# A nanobody against a DUF7716 protein from Paracoccus siganidrum

An arginine stood out on a helix of the target, the DUF7716 domain-containing protein from Paracoccus siganidrum, offering both a positive charge and a long stalk to pack against. Phenylalanines, leucines and a lysine shared the helix, with loops on either side.

Target sequence, possibly one domain of the full protein: MMTLRKALDQFEDLTWSDAIFIDRRQPINMDTVCLIHDPDDVEDEKVDLPDVAIELGFDYLMDVQSLQSICLNMREQMPDAKVEDIFRAFLFYLKNDAFIVIQ

Starting nanobody: QVQLVESGGGSVQAGGSLRLSCAASGQIDSDYALGWFRQAPGKEREGVAALLVFVGYTYYADSVKGRFTVSLDNAKNTVYLQMNSLKPEDTALYYCAATDEFPFYDLDPEEYDYWGQGTQVTVSA

Backbone model:
């Protein structure tokens, strides 16, 4: 597990076939704890969550490919983007199901 | 369209607390970002706190972190700013603001479209 800050800062190192799971009961911020795990690693198909996600009370957020696309898109528009800027792009994507456009 | 009316301002001694309210006359749905701003005499308007309704994300200016809390009561369509441990430097006219456009910078007044008239907070030493 890692913080959302670390996941966004080191997004290129994440395994593309994994998914991101978080505690949806908490506000999303850069300190949000992320479980990054194979979404197909499911013991009980009725729950459709990995056992570790169930134990943590975490739910599916998005696949790693989507996170990586958000981060790459933001860096393309703002080559000197800091992790805070990438976090803003990530929040925009969550809200709009679309990439942010920097004016 | 949203109309915003602030209340709860007043005078308080340093170390005291106040809770500001911002009543909205219109639907505040998940599309909105909500903010509190302040302006002291002779200074530019500055961001204090923001809330992104969709995700419940809150952000604070460094000068108020740990002392101020922004919240939304959806049932009352009202935004609150709880201000604790007040300092004379917090003396200002406080504005509530909203936008249905996702702000890139949460505390940038230029990103907010709808504004209240302001409520005065005065903190005496």
């Amino acid at each position: 597990m890692m913080t959302l800050r670390k996941a966004l800062d080191q997004f290129e190192d994440l395994t593309w076939s994994d998914a991101i799971f978080i505690d949806r009961r908490q506000p999303i911020n850069m300190d949000t704890v992320c479980l990054i795990h194979d979404p197909d690693d499911v013991e009980d198909e009725k729950v459709d969550l990995p056992d570790v996600a169930i134990e943590l009370g975490f739910d599916y957020l998005m696949d790693v490919q989507s996170l990586q696309s958000i981060c790459l898109n933001m860096r393309e528009q703002m080559p000197d983007a800091k992790v805070e800027d990438i976090f803003r792009a990530f929040l925009f994507y969550l809200k709009n199901d679309a990439f942010i456009v920097i004016q | 369209q949203v109309q915003l009316v602030e209340s709860g301002g007043g005078s308080v001694q340093a170390g005291g607390s106040l809770r500001l309210s911002c009543a909205a006359s219109g639907q505040i749905d998940s599309d909105y970002a909500l903010g509190w701003f302040r302006q002291a005499p002779g200074k530019e308007r500055e961001g204090v706190a923001a809330l992104l309704v969709f995700v419940g994300y809150t952000y604070y200016a460094d000068s108020v972190k740990g002392r101020f809390t922004v919240s939304l009561d959806n049932a009352k369509n009202t935004v609150y700013l709880q201000m604790n441990s007040l300092k004379p430097e917090d003396t200002a006219l406080y504005y509530c603001a909203a936008t249905d456009e996702f702000p890139f910078y949460d505390l940038d007044p230029e990103e907010y479209d709808y504004w209240g008239q302001g409520t005065q907070v005065t903190v005496s030493a």

All structures and binding outcomes here were computed, not measured. Residues are numbered sequentially along each chain, not by an antibody scheme.

In the starting model, the binder's CDR2 lay against target Ile28, Asn29 and the helix from Phe87 to Lys95. CDR3 surrounded the arginine, target Arg88, and CDR1 reached target Lys95. Each round altered the template, meaning the best design so far, and was compared with it.

## Round 1: V55A

Binder Val55, in CDR2, rested against target Ile28. Shortening it to alanine brought a predicted loss. The variant could not be placed reliably on the target, but the missing methyl groups probably left Ile28 less well covered.

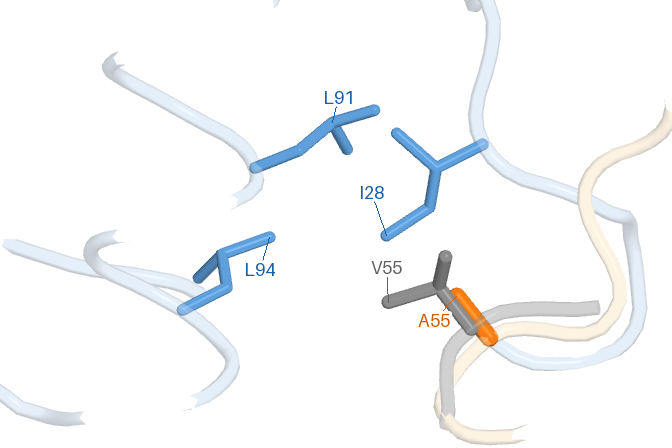
V55A overlaid on the earlier pose, with the old side chain gray, the new one orange, and target Ile28, Leu91 and Leu94 blue. Throughout, dashed lines are the polar contacts of just the one model drawn; some don't hold up in repeat predictions, and the text doesn't count them.

## Round 2: F54Y and P103V

Binder Phe54 lay against target Leu94 and Lys95, while binder Pro103 only grazed target Arg88. Together the substitutions gave a predicted loss, with no dependable model of the complex. Burying a hydroxyl or freeing the CDR3 backbone could each have been responsible.

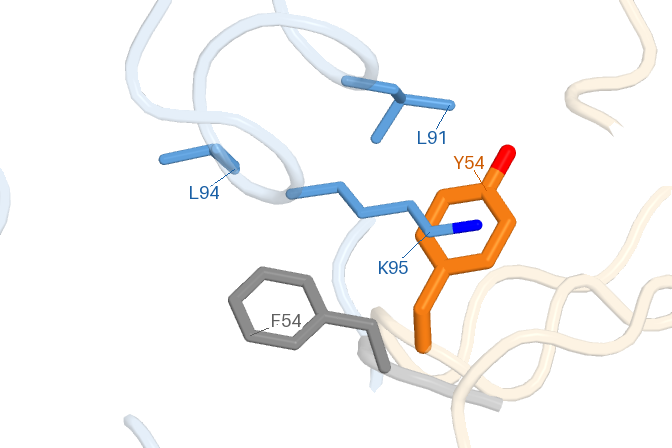
F54Y beside target Leu91, Leu94 and Lys95.

## Round 3: F104I

In CDR3, Phe104 touched target Met74, Met78, Arg88, Ile100 and Ile102 and made a backbone hydrogen bond to Arg88. A predicted loss followed its replacement with isoleucine. The new contacts were uncertain, though this template may have depended on the ring's broad reach.

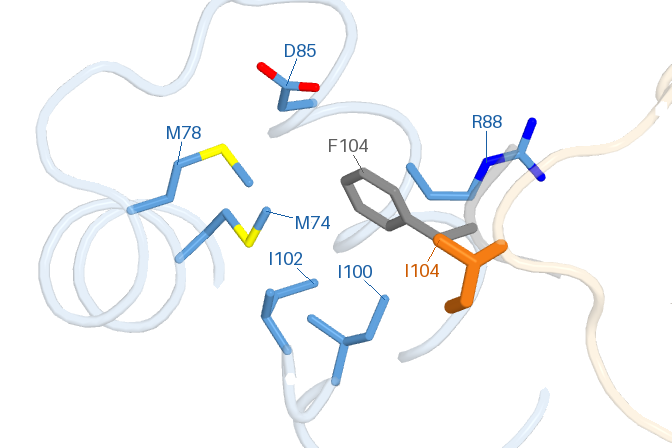
F104I among target Met74, Met78, Asp85, Arg88, Ile100 and Ile102.

## Round 4: G56Y

Gly56 in CDR2 made only glancing contact with target Pro27. Tyrosine there produced a predicted gain, and the variant became the template. The new ring packed against Pro27. Aromatic faces pair well with proline rings, so the benefit likely came from covering this loop at the edge of the site.

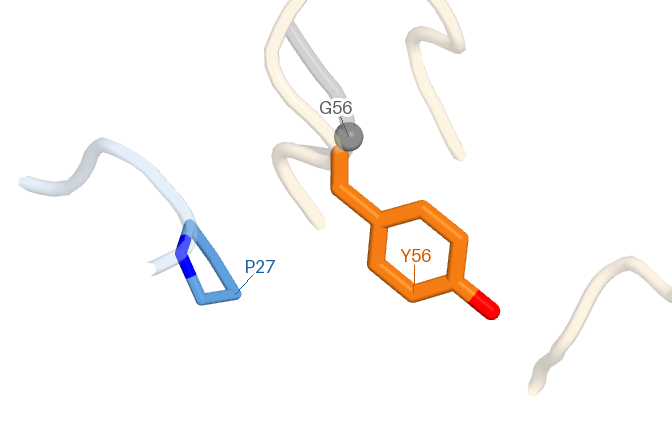
G56Y next to target Pro27.

## Round 5: A33D

Ala33 in CDR1 had no lasting contact with the target. Changing it to aspartate led to a predicted loss. Asp33 formed a salt bridge with target Lys95, and binder Tyr59 and Phe102 picked up target Arg88 and Ile100, respectively. However, binder Val55 lost its backbone hydrogen bond with target Ile28, and binder Tyr56 left target Pro27. The new charge pair may have drawn the nanobody away from a loop that mattered more.

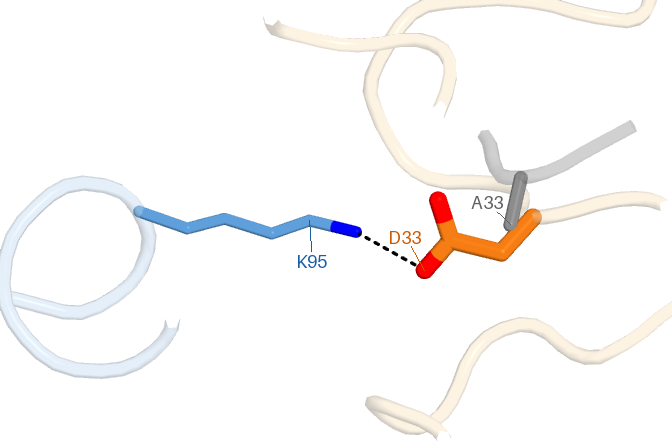
A33D with target Lys95.

## Round 6: V55T and F102A

Binder Val55 held target Ile28 through packing and a hydrogen bond between their backbones, and binder Phe102 covered target Arg88, Leu91 and Phe92. The predicted loss was large, and the binding mode was unresolved. One substitution put a hydroxyl into a nonpolar contact and the other removed a ring from the helix face, so either could have contributed.

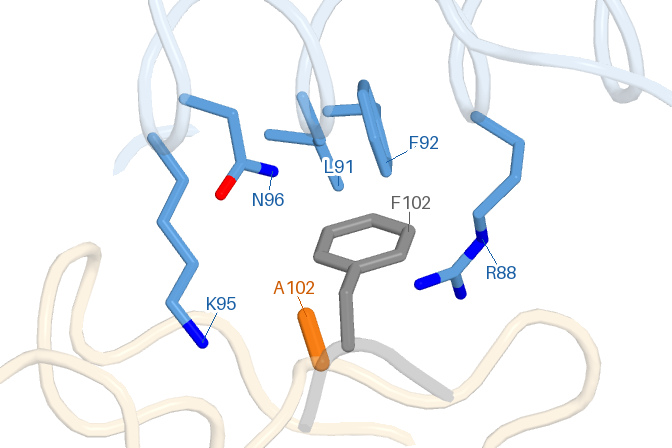
F102A overlaid on the earlier pose, near target Arg88, Leu91, Phe92, Lys95 and Asn96.

## Round 7: Y57I and D106E

Binder Tyr57 sat against target Asn29, Phe87 and Leu91, and binder Asp106 formed a salt bridge with target Arg88. This pair caused a large predicted loss and yielded no trustworthy structure. Isoleucine may have filled the ring's space poorly, or the longer glutamate may have misplaced its charge.

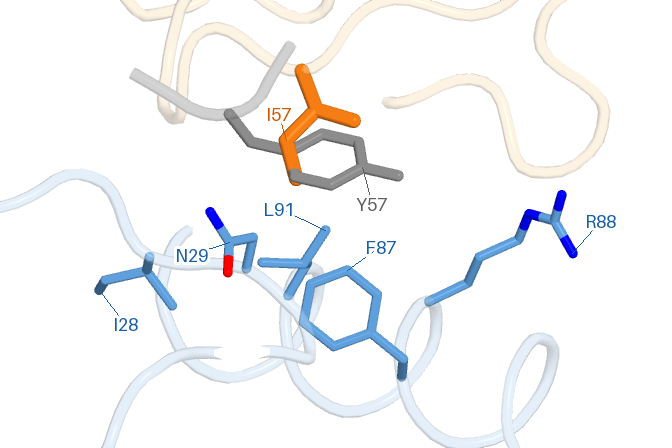
Y57I among target Ile28, Asn29, Phe87, Arg88 and Leu91.

## Round 8: Y56G and Y57F

Of these neighboring CDR2 tyrosines, Tyr56 covered target Pro27 and Tyr57 met target Asn29, Phe87 and Leu91. Replacing both resulted in a large predicted loss, with the nanobody's position left in doubt. Giving up the proline contact plausibly contributed, but the round did not separate that from removal of the Tyr57 hydroxyl.

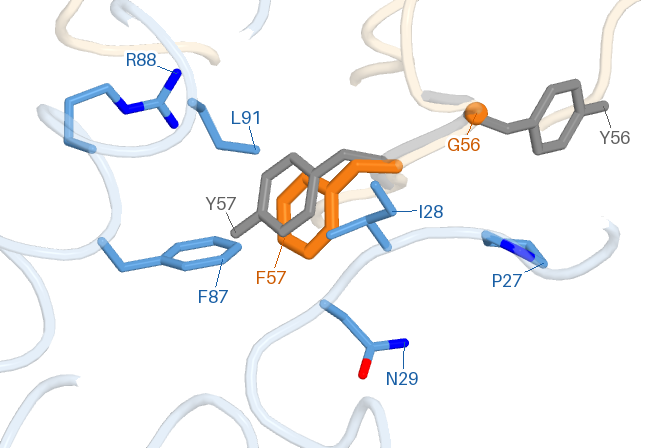
Y56G and Y57F overlaid on the earlier pose, with target Pro27, Ile28, Asn29, Phe87, Arg88 and Leu91.

## Round 9: F54I and Y57N

Binder Phe54 touched target Leu91, Leu94 and Lys95, and binder Tyr57 touched target Asn29, Phe87 and Leu91. A large predicted loss came with the two substitutions. No reliable complex emerged, perhaps because two rings flanking target Leu91 had given way to smaller side chains, one of them polar.

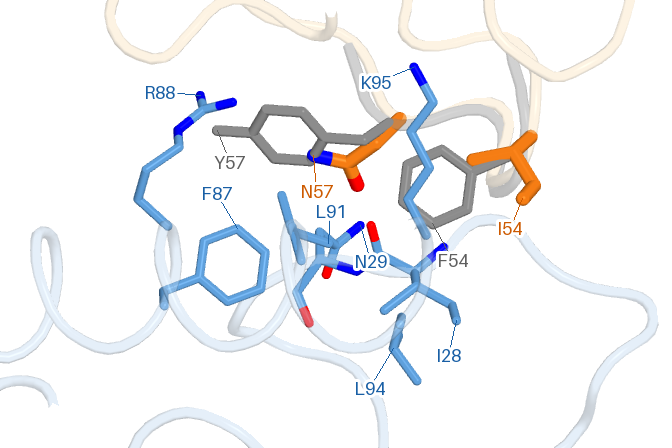
F54I and Y57N overlaid on the earlier pose, with target residues including Asn29, Phe87, Leu91, Leu94 and Lys95.

## Round 10: F54V

Here binder Phe54, over target Leu91, Leu94 and Lys95, was changed alone. Valine gave a large predicted loss and no settled placement. Nonpolar character was apparently not enough, since a short, branched side chain would struggle to span both leucines and the lysine's stalk.

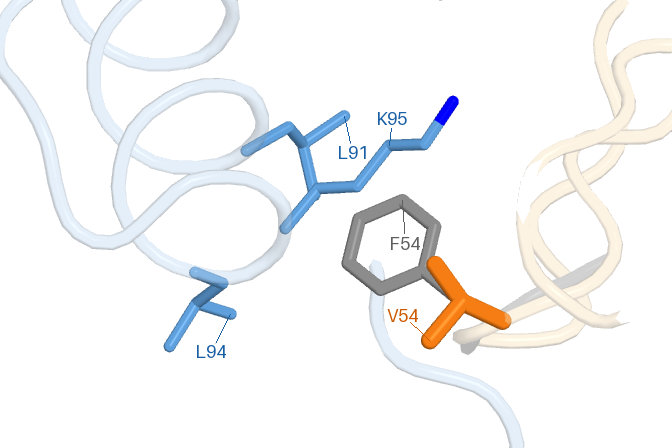
F54V overlaid on the earlier pose, beside target Leu91, Leu94 and Lys95.

## Round 11: D31Q

Asp31 in CDR1 made a backbone hydrogen bond to target Lys95. With glutamine, the design suffered a large predicted loss, and its contacts could not be assigned. A backbone bond alone did not explain this, although the aspartate's negative charge may have helped attract the lysine.

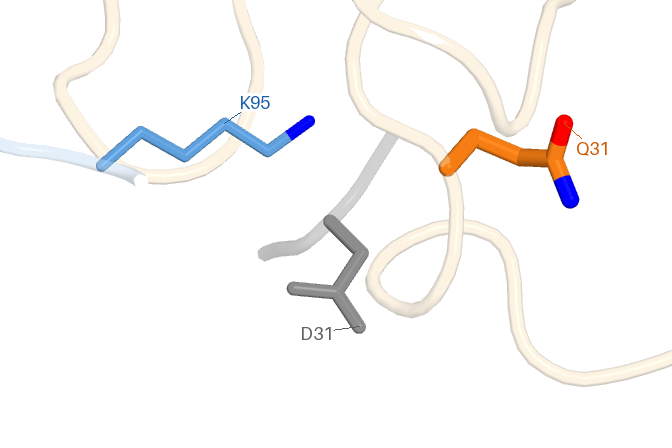
D31Q overlaid on the earlier pose, near target Lys95.

## Round 12: F104I and D106W

Binder Phe104 lay on target Arg88, Ile100 and Ile102, with a backbone hydrogen bond to the arginine, whose charge was paired with binder Asp106. The outcome was a large predicted gain, and both substitutions entered the template.

Ile104 kept the backbone bond and packed against target Phe92 and Ile100. Trp106 replaced the salt bridge with packing across target Phe87, Arg88 and Leu91. Elsewhere, binder Asp31 exchanged its backbone bond to target Lys95 for a salt bridge, binder Phe102 shifted from target Arg88 to Lys95, and binder Pro103 lost a backbone bond to Arg88.

Covering the helix with a broad indole may have been worth more than a charge pair competing with water. Because F104I alone had been a loss on an earlier template, the tryptophan or the combination seemed the likely source, but D106W was never tested alone.

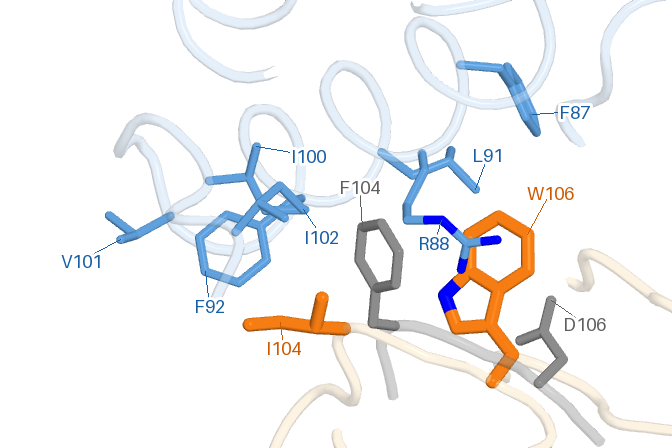
F104I and D106W among target Phe87, Arg88, Leu91, Phe92, Ile100, Val101 and Ile102.

## Round 13: F54M

In the new template, binder Phe54 rested on target Leu94 and Lys95. Methionine brought a large predicted loss, leaving no credible binding geometry. It is long and nonpolar, so the result suggested that the flat, rigid shape of the ring mattered too.

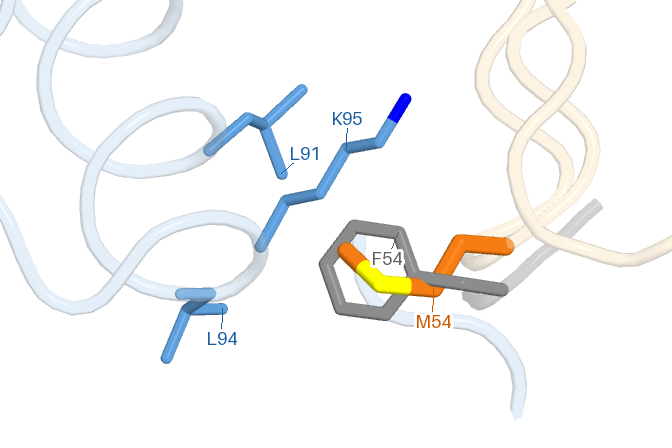
F54M beside target Leu91, Leu94 and Lys95.

## Round 14: Y57F

Binder Tyr57 still met target Asn29, Phe87 and Leu91. Removing its hydroxyl gave a predicted gain, which was carried forward. Phe57 kept the same partners, and binder Tyr105 now leaned on target Arg88. A plain ring may have better suited a nonpolar patch now shared with binder Trp106. The same substitution had been part of the loss in round 8, where both Tyr56 and Trp106 were absent, so its value probably depended on its neighbors.

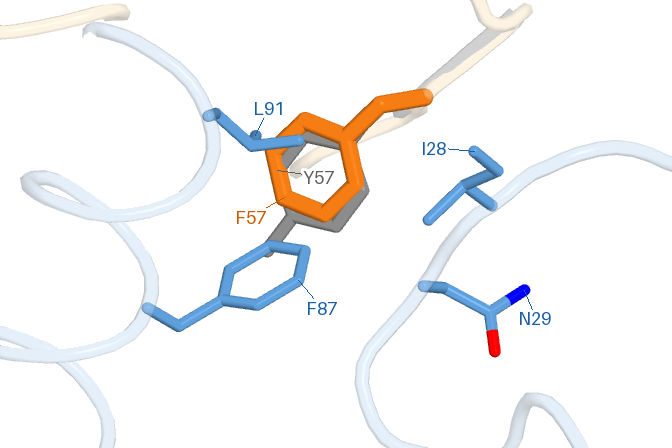
Y57F among target Ile28, Asn29, Phe87 and Leu91.

## Round 15: Y59R

Tyr59 in CDR2 lay against target Glu84 and hydrogen-bonded to it. Arginine produced a large predicted loss. A salt bridge was chemically possible, but no dependable model showed one. The ring's packing may have been needed, or the positive charge may have been unwelcome near target Arg88.

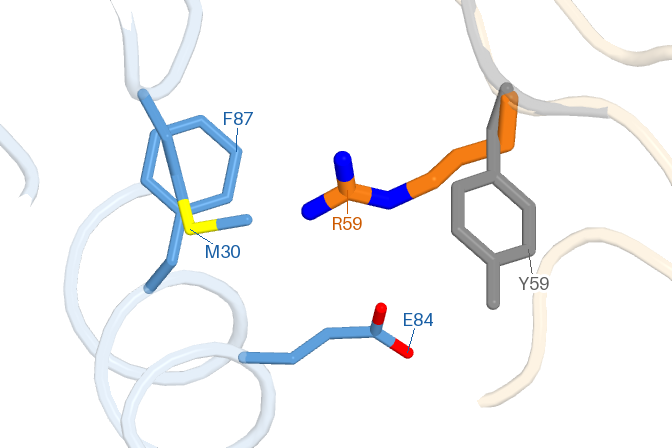
Y59R overlaid on the earlier pose, with target Met30, Glu84 and Phe87.

## Round 16: Y105V

Tyr105 in CDR3 packed against target Arg88. Exchanging it for valine meant a predicted loss. Val105 made no persistent contact, and binder Tyr59 lost both its hydrogen bond and its packing with target Glu84. The larger side chain had probably helped steady that end of the interface.

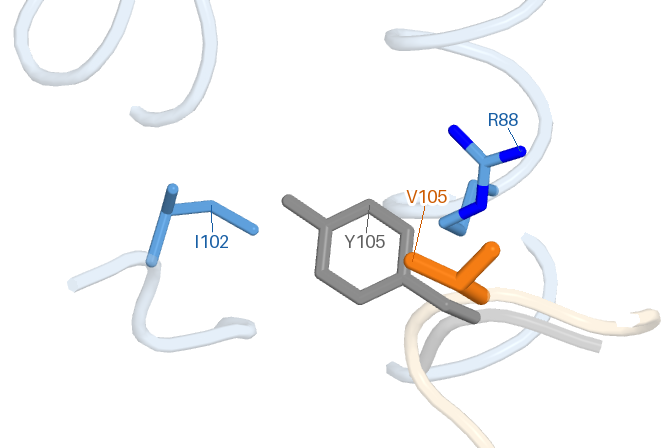
Y105V near target Arg88 and Ile102.

## Round 17: Y56G

Binder Tyr56, lying on target Pro27, was returned to glycine. The reversal registered as a predicted loss. Gly56 only brushed the proline, which agreed with round 4 and supported the view that the ring contact itself was useful.

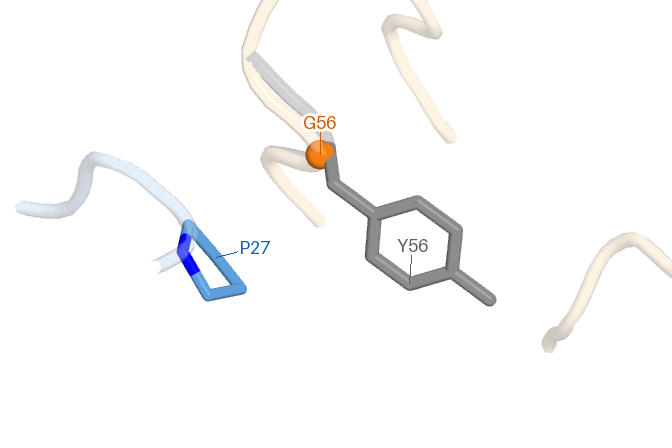
Y56G next to target Pro27.

## Round 18: S30Q

Ser30 in CDR1 sat just within reach of target Lys95. Glutamine left the prediction essentially unchanged, and the template kept its serine. Gln30 was equally marginal in its contact, as might be expected at the rim of an interface.

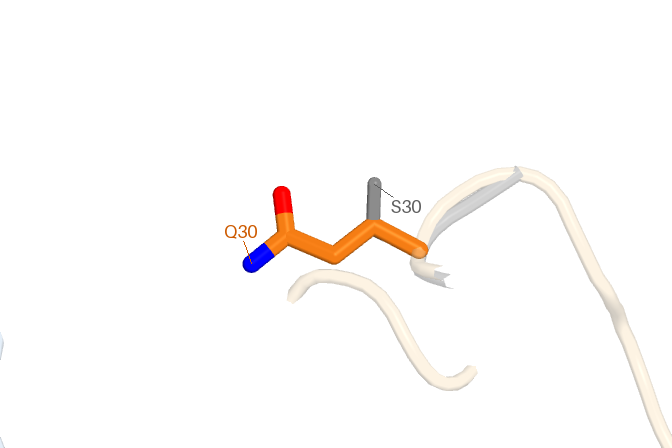
S30Q, with no target residue close enough to be drawn.

## Round 19: F54M and I104A

Binder Phe54 covered target Leu91, Leu94 and Lys95, while binder Ile104 touched target Phe92 and Ile100 and made a backbone hydrogen bond to Arg88. The variant showed a large predicted loss and could not be positioned with confidence. F54M had been enough for such a loss in round 13, so any added cost of the alanine remained unknown.

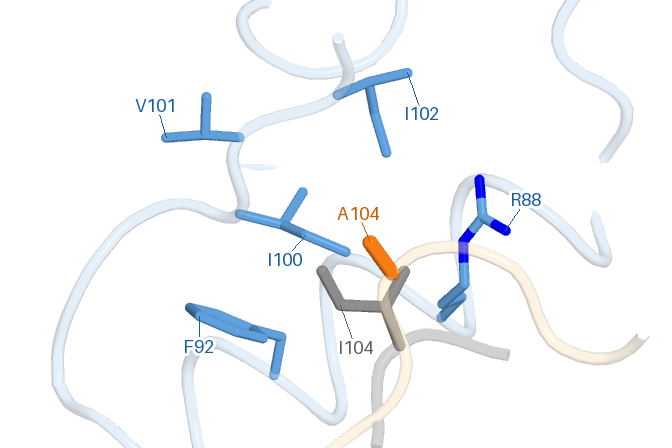
I104A overlaid on the earlier pose, among target Arg88, Phe92, Ile100, Val101 and Ile102.

## The final design: G56Y, Y57F, F104I and D106W

The best design overall was the template from round 14. It represented a large predicted gain over the start, and its interface was modelled with confidence.

Final nanobody: QVQLVESGGGSVQAGGSLRLSCAASGQIDSDYALGWFRQAPGKEREGVAALLVFVYFTYYADSVKGRFTVSLDNAKNTVYLQMNSLKPEDTALYYCAATDEFPIYWLDPEEYDYWGQGTQVTVSA

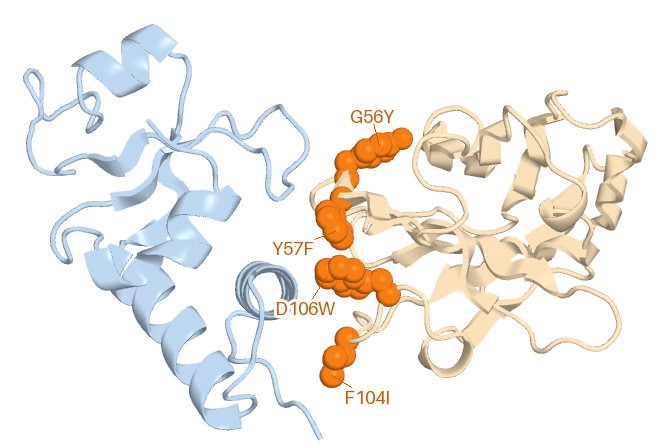
The whole final complex, with the target pale blue, the binder pale orange and the side chains that differ from the start as orange spheres.

## What this target wanted from a binder

The predictions favored aromatic cover over the target helix around Leu91. In the binder, Phe54 spanned target Leu91, Leu94 and Lys95, Phe57 and Trp106 shared target Phe87 and Leu91, and Phe102 reached target Leu91, Phe92 and Lys95. Target Arg88 ended up with packing from binder Tyr105 and Trp106 and a backbone hydrogen bond from Ile104, without its original salt bridge. Isoleucine at that position was favored only alongside Trp106.

Around this core, the predictions favored binder Val55 against target Ile28, with their backbones bonded, and tyrosines at binder positions 56 and 59 against target Pro27 and Glu84. They also favored an acidic side chain at binder position 31, near target Lys95, whereas position 30 accepted serine or glutamine.

The models argued against replacing binder Phe54, even with valine or methionine, and against shrinking binder residues 55, 56 or 105. Variants lacking a ring at 57 or 102 also fared badly, though always with a second substitution. Adding a charge opposite a target charge, at binder position 33 or 59, brought predicted losses, so preserving the packing on the helix and the adjoining loop appeared to matter more than gaining a salt bridge.